Designing a minibinder against a barstar domain protein

The surface this binder covers is built mainly from two helical stretches of the target, which expose tyrosines and leucines, with loops and charged side chains around them. The target is a barstar (barnase inhibitor) domain-containing protein from Micromonosporaceae, and the sequence shown may be just one domain of it.

Target sequence: MASFTEQETERQWDYELLYDGAVTGFISEAMLDHVITELVSLGYGIAEVRGGTGAPMLLKLLESVPAHYDYAVGNLSATMDALRYLDLSGRTGWALVIRRFDETFAADPDWARGLCDVVTRASYEHLLKGDRFLMLVQSPVELPLGELGGERPAWRTREPHSHHAESQ

Starting binder, 70 residues: SESMVQKLVKRVLKIIKEDHPEVQDDDPKLQELIFEELEEELDGVEGLDEGTKKIVAAQFVRLVMKEYNQ

In silico complex, binder last:
Amino acid sequence: MASFTEQETERQWDYELLYDGAVTGFISEAMLDHVITELVSLGYGIAEVRGGTGAPMLLKLLESVPAHYDYAVGNLSATMDALRYLDLSGRTGWALVIRRFDETFAADPDWARGLCDVVTRASYEHLLKGDRFLMLVQSPVELPLGELGGERPAWRTREPHSHHAESQ
Amino acid sequence: SESMVQKLVKRVLKIIKEDHPEVQDDDPKLQELIFEELEEELDGVEGLDEGTKKIVAAQFVRLVMKEYNQ
Repeated sequence: MASFTEQETERQWDYELLYDGAVTGFISEAMLDHVITELVSLGYGIAEVRGGTGAPMLLKLLESVPAHYDYAVGNLSATMDALRYLDLSGRTGWALVIRRFDETFAADPDWARGLCDVVTRASYEHLLKGDRFLMLVQSPVELPLGELGGERPAWRTREPHSHHAESQ
Repeated sequence: SESMVQKLVKRVLKIIKEDHPEVQDDDPKLQELIFEELEEELDGVEGLDEGTKKIVAAQFVRLVMKEYNQ
């Protein structure tokens, strides 16, 4: 079954988010909540944590996501492997949600940027297999997360897609 | 070993440089050529729908652009 129908490619929340990149930032928790609700309505699995660093945060974040194997997240290289081998086939897609990513960034900016890069690379590999995988980070201020796939991550203060929603 | 993503990006970069050696890195045509070539390569990937192909092509244009003129 195709992951996106032709009609869905112009109007669907997950299509617009993934078209802009695997990692999207949100200033407002309310806007993030809205997007999560829309993704759940599309059949997405949601895995969520509050910002932290390193293996403790990642283990908690990923514990609800199906995986083929036990995994290590002791460094970003191991994390990349863990993310690549997640079993995403049971849902429309999966979204990793990290609230207060500013706390992660403040603790270790290089690690925070590296995590975003690793998730982006894993998301690309999943897309080539037809699986949808993305990360939503929330922070009260925009964070300099670097270039992910050659472009800076989008930061949203309102709904990420659909002009119909804006006209209501 | 080299990932499927890395193989795809390298193959597209090679094709563009071989077929369009006159196109410079600031040419507005470059992104269009890369996008078209990505879509063509993705037609060979089993199980990809049109929407996923467009997402992959749009995102991977950026990866190929990053490697262009390296």

At the start, the binder's third helix makes most of the contacts, lying across target Y15, L18, Y19, Y124, L127 and L128, while its first helix meets target Y124, E125 and L128. All structures and outcomes here come from computed predictions of the interface, not from measurements. Each variant is made from the best design so far, the incumbent, and compared with it. Substitutions always refer to the binder.

1. The binder with V5S should bind the target less avidly than the starting design. In the first helix, V5 rests against target Y124 and E125. With the smaller, polar serine, no reliable bound arrangement emerges, so lost packing is only a possible explanation. The starting design remains the incumbent.

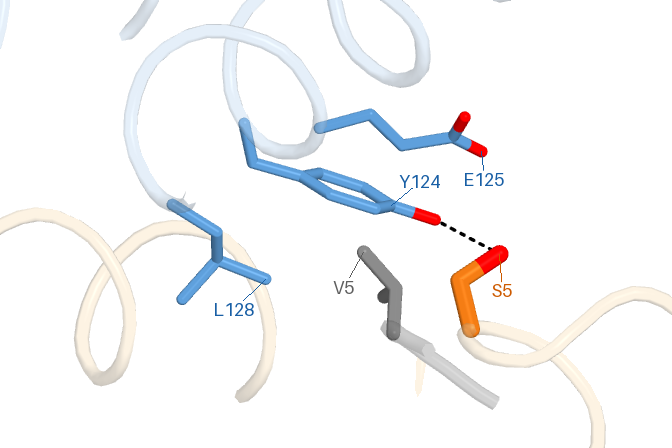
V5S beside target Y124, E125 and L128, with the old side chain in gray, the new one in orange and target residues in blue. Here and below, any dashes link polar atoms that lie close in one sampled model; the text goes by what most predictions agree on, which may be fewer bonds.

2. The interface score for G51A/K54E/V56A is likely better than the incumbent's. All three sit in the third helix. E54 packs against target Y15, which the lysine only grazes, A56 keeps the valine's contact with target L127, and position 51 trades a faint touch on target Y15 for one on R132. Nearby, binder T52 gains target G130, and binder R62 takes over a hydrogen bond to the target Y19 backbone from Q59, which also loses its bond to target Y124. Alanine may steady the helix better than glycine, but this comparison cannot divide the credit. All three are carried forward.

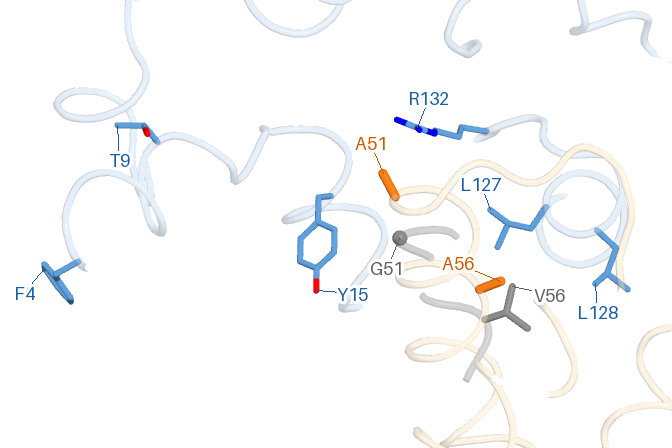
V56A and G51A, with target residues including Y15, L127, L128 and R132.

3. If F60W is introduced, binding is predicted to weaken sharply. F60, in the third helix, lies against target Y124 and L128, and the tryptophan variant cannot be placed on the target with confidence. The larger ring system plausibly does not fit the space available. F60 stays.

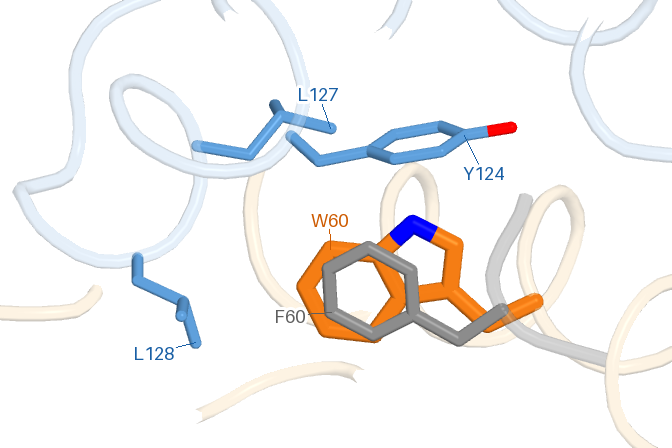
F60W beside target Y124, L127 and L128.

4. The binder with A58Y should bind about as avidly as the incumbent. Either side chain at this third-helix position rests on target Y19. Neighboring contacts are added, including binder I55 against that same tyrosine, but binder R62 loses its hydrogen bond to the target D20 backbone. The ring seems to be accommodated without net benefit, and it is not kept.

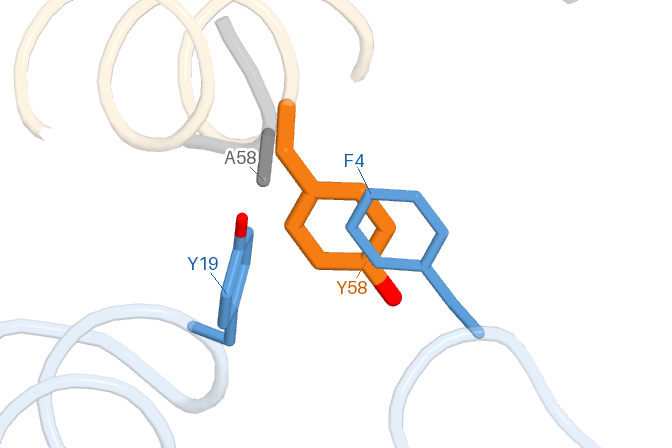
A58Y beside target F4 and Y19.

5. The interface score for V5S, now made on the design from variant 2, is likely better than the incumbent's. Valine's packing on target Y124 and L128 gives way to hydrogen bonds from the serine's side chain and backbone to target E125, which binder S3 and the M4 backbone also engage. The start of a helix, with its free amide groups, is well suited to holding a carboxylate. Since the same substitution fares worse in variant 1, its value evidently depends on the intervening third-helix changes. V5S is adopted.

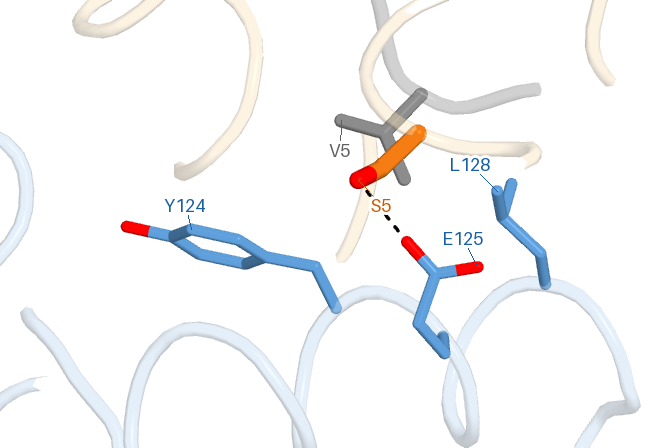
V5S beside target Y124, E125 and L128.

6. With D49K/I55V introduced, binding is expected to weaken greatly. Binder D49, in the loop before the third helix, forms a salt bridge with target R132, whereas lysine lies against target F4. V55 retains target Y15, L18 and L127 but exchanges R132 for Y19. The binder shifts, and its T52 loses both target G130 and a hydrogen bond to target R132. Charge reversal beside an arginine is a likely cause, though the shorter valine may contribute. Neither is kept.

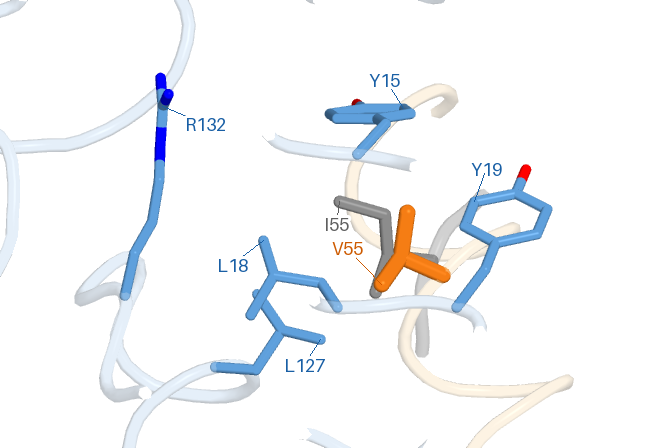
I55V among target Y15, L18, Y19, L127 and R132.

7. The binder with R11K should bind about as well as the incumbent. Neither side chain at this first-helix position makes a lasting contact with the target, and the positive charge is preserved, which fits the neutral result. The incumbent stands.

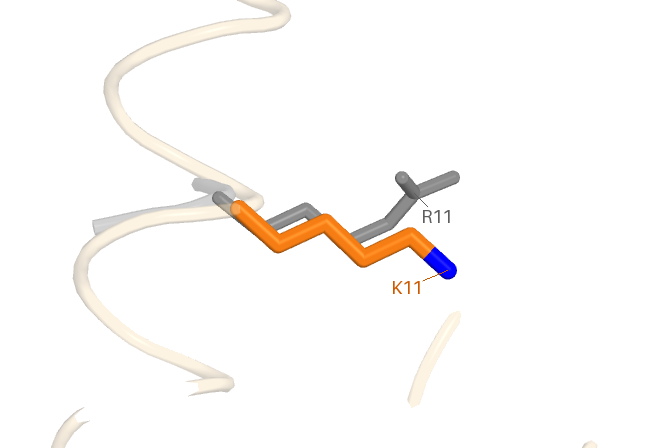
R11K on the binder, with no target residue near enough to be drawn.

8. For S3T/L42I, the interface likely scores better than the incumbent's. Near the binder's N terminus, T3 keeps serine's hydrogen bond to target E125 and also packs against it, presumably helped by its extra methyl group. In the second helix, I42 gives up leucine's marginal contact with target L128. Binder S5 and L8 gain packing on target Y124 and L128 respectively, while contacts with target G130 and G149 lapse. The two substitutions are not tested apart, and both are carried forward.

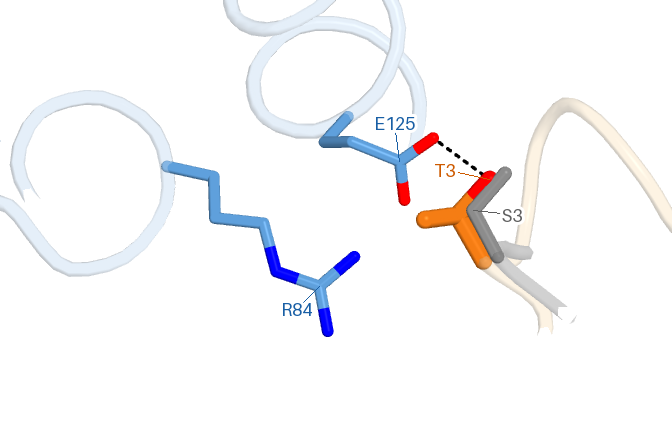
S3T beside target R84 and E125.

9. If L48T/R62K is introduced, predicted binding weakens markedly. Binder loop residue L48 brushes target residues 127 to 130, whereas threonine settles on G130 alone. In the third helix, K62 preserves arginine's salt bridge to target E151 but not its hydrogen bond to the target Y19 backbone. Binder S5 also comes away from target Y124. Either substitution could be responsible, and both are discarded.

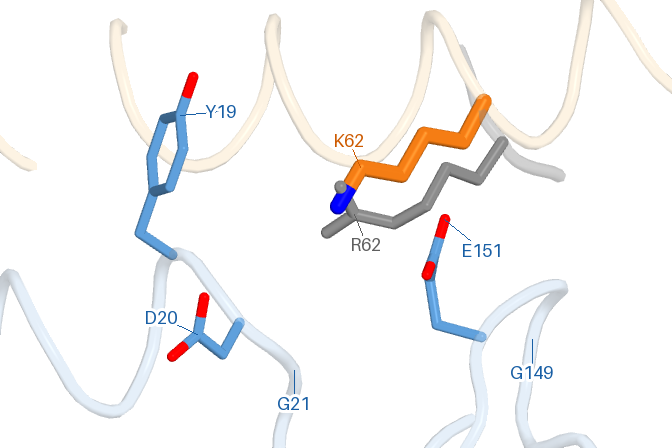
R62K near target Y19, D20, G21, G149 and E151.

10. The binder with E54K should bind far less avidly than the incumbent. In the current design, binder E54 forms a salt bridge with target R11 and a hydrogen bond with target Y15. Restoring the original lysine removes both, and a new salt bridge to target E10 apparently does not compensate. This reversal isolates position 54 and suggests that K54E contributes to the gain in variant 2. E54 stays.

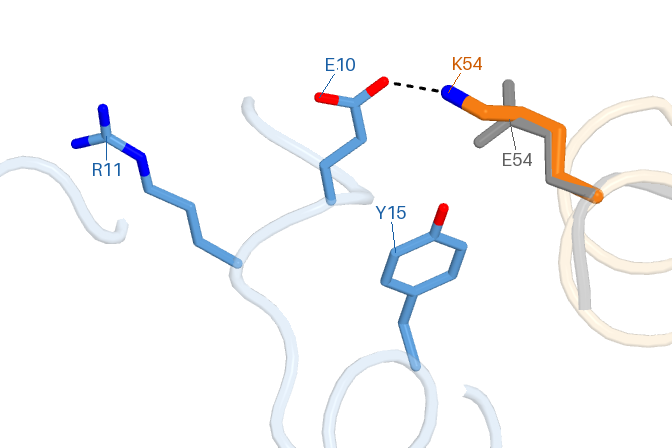
E54K beside target E10, R11 and Y15.

11. The interface score for I55V/F60D is likely far worse than the incumbent's. Binder I55 covers target Y15, L18 and L127, and binder F60 covers target Y124 and L128. The variant yields no dependable complex to inspect. Burying a carboxylate where a phenyl ring sits is probably costly, but I55V also appears in variant 6 and cannot be cleared of blame. The incumbent is unchanged.

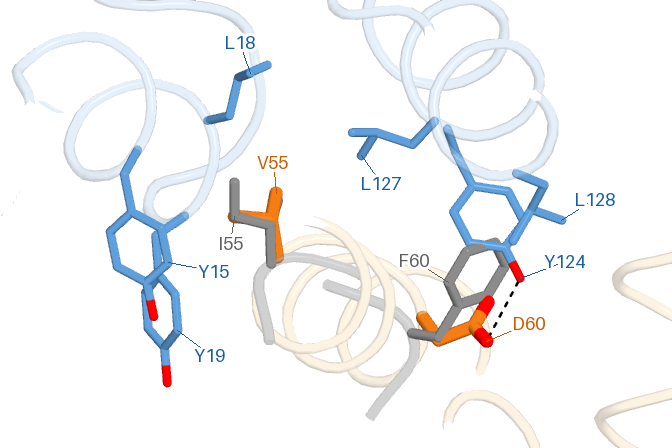
I55V and F60D with target Y15, L18, Y19, Y124, L127 and L128.

12. If R62K is introduced alone, binding is predicted to weaken. As in variant 9, lysine holds the salt bridge to target E151 but loses the bond to the target Y19 backbone, which binder Q59 picks up, and binder S5 leaves target Y124. Positive charge alone seems insufficient here. The loss is smaller than in variant 9, suggesting that L48T adds a cost there. R62 is retained.

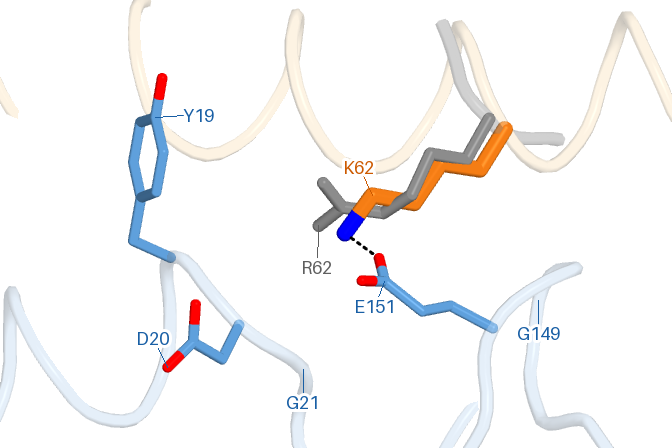
R62K with target Y19, D20, G21, G149 and E151.

13. The binder with V45I/R62N should bind less avidly than the incumbent. Loop position 45 only skims target L128 with either side chain. N62 lies against target G150 and E151 and hydrogen bonds to the latter, but lacks the salt bridge and the bond to the target Y19 backbone. A short, neutral amide probably cannot span both target loops as arginine does, though its effect is not isolated. Neither substitution is kept.

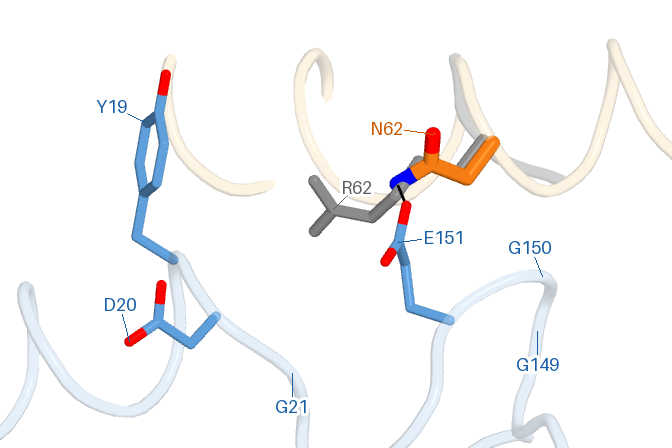
R62N near target Y19, D20, G21, G149, G150 and E151.

14. The interface score for M4R/V61T is likely better than the incumbent's. At the start of the first helix, R4 keeps methionine's backbone hydrogen bond to target E125 and its packing on target L128. It loses target K129 but adds a hydrogen bond to the L128 backbone, while binder L8 leaves that leucine. Position 61, in the third helix, has no stable target contact before or after. The contacts point toward M4R, although an indirect effect of V61T remains possible. Both are adopted.

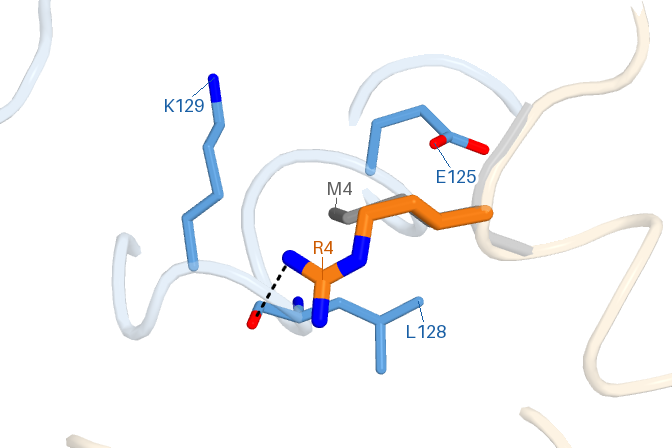
M4R beside target E125, L128 and K129.

15. With D49Y/R62K introduced, binding is expected to weaken severely. Y49 forfeits aspartate's salt bridge to target R132 and scarcely reaches target E6. Here K62 engages both target E151 and the target Y19 backbone, so loss of that backbone bond cannot explain every result with lysine. Despite some added third-helix contacts, binder R4 loses its bond to target L128, and binder S5 again leaves target Y124. Together with variant 6, this suggests that D49 matters, though it is never changed alone. Both substitutions are dropped.

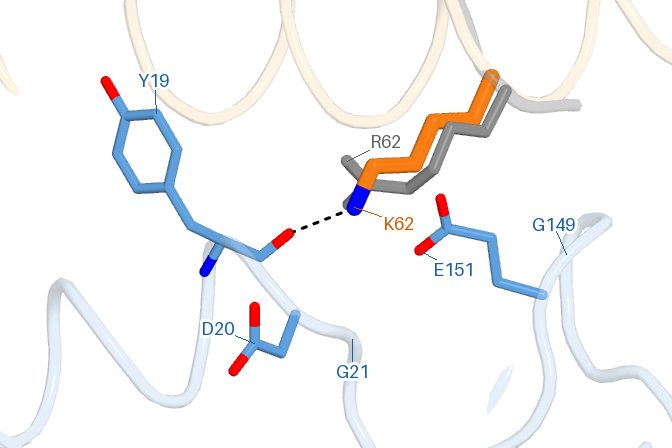
R62K alongside target Y19, D20, G21, G149 and E151.

16. The binder with G44K/L63A should bind about as avidly as the incumbent. Position 44, in the second helix, makes no persistent target contact in either form. In the third helix, A63 still touches target Y124, so leucine's bulk appears dispensable, and binder R62 gains a hydrogen bond to the target D20 backbone. The pair is not carried forward.

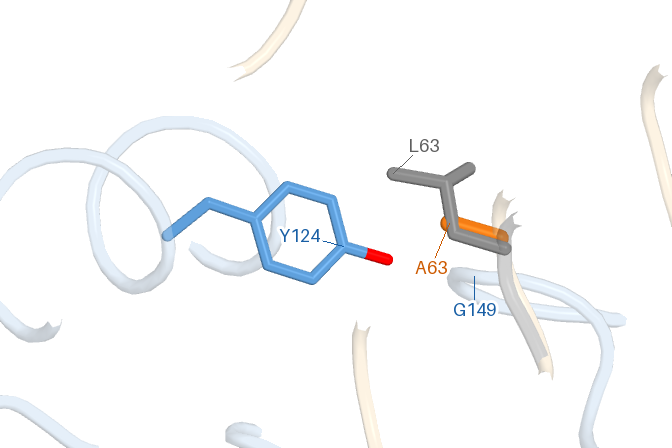
L63A beside target Y124 and G149.

The best design overall is variant 14, which carries S3T/M4R/V5S/L42I/G51A/K54E/V56A/V61T. It is predicted to bind far better than the starting design, and its interface is modelled with confidence.

Final sequence: SETRSQKLVKRVLKIIKEDHPEVQDDDPKLQELIFEELEEEIDGVEGLDEATKEIAAAQFTRLVMKEYNQ

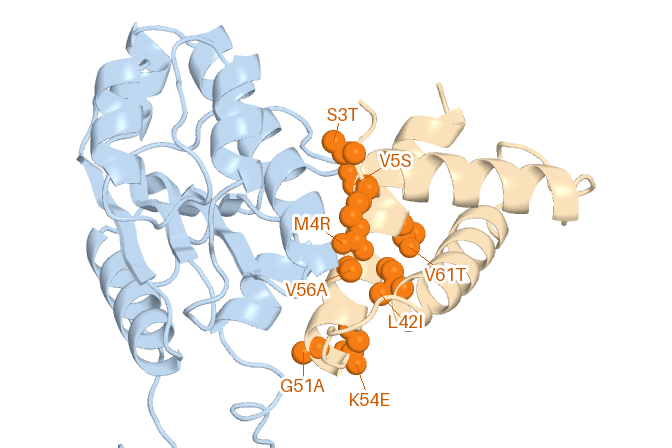
The whole final complex, with the target in pale blue, the binder in pale orange and the side chains that differ from the start as orange spheres.

Against this target, the predictions favor a hydrophobic center on the binder's third helix, with isoleucine at 55 against target Y15, L18 and L127, and phenylalanine at 60 against target Y124 and L128. Alanine appears sufficient at 56, 58 and 63. At the binder's N terminus, they favor hydrogen bond donors around target E125: threonine at 3 and, once the third-helix substitutions are present, serine at 5. Arginine at 4 adds a bond to the target L128 backbone, though neither it nor T3 is tested alone.

Around that center, the predictions favor matched charges: aspartate at 49 for target R132, glutamate at 54 for target R11 and Y15, and arginine at 62 between target E151 and the target Y19 backbone. They argue against tryptophan at 60 and lysine at 54 or 62. On the less direct evidence of paired substitutions, they also argue against threonine at 48, loss of the acid at 49, valine at 55, aspartate at 60 and asparagine at 62.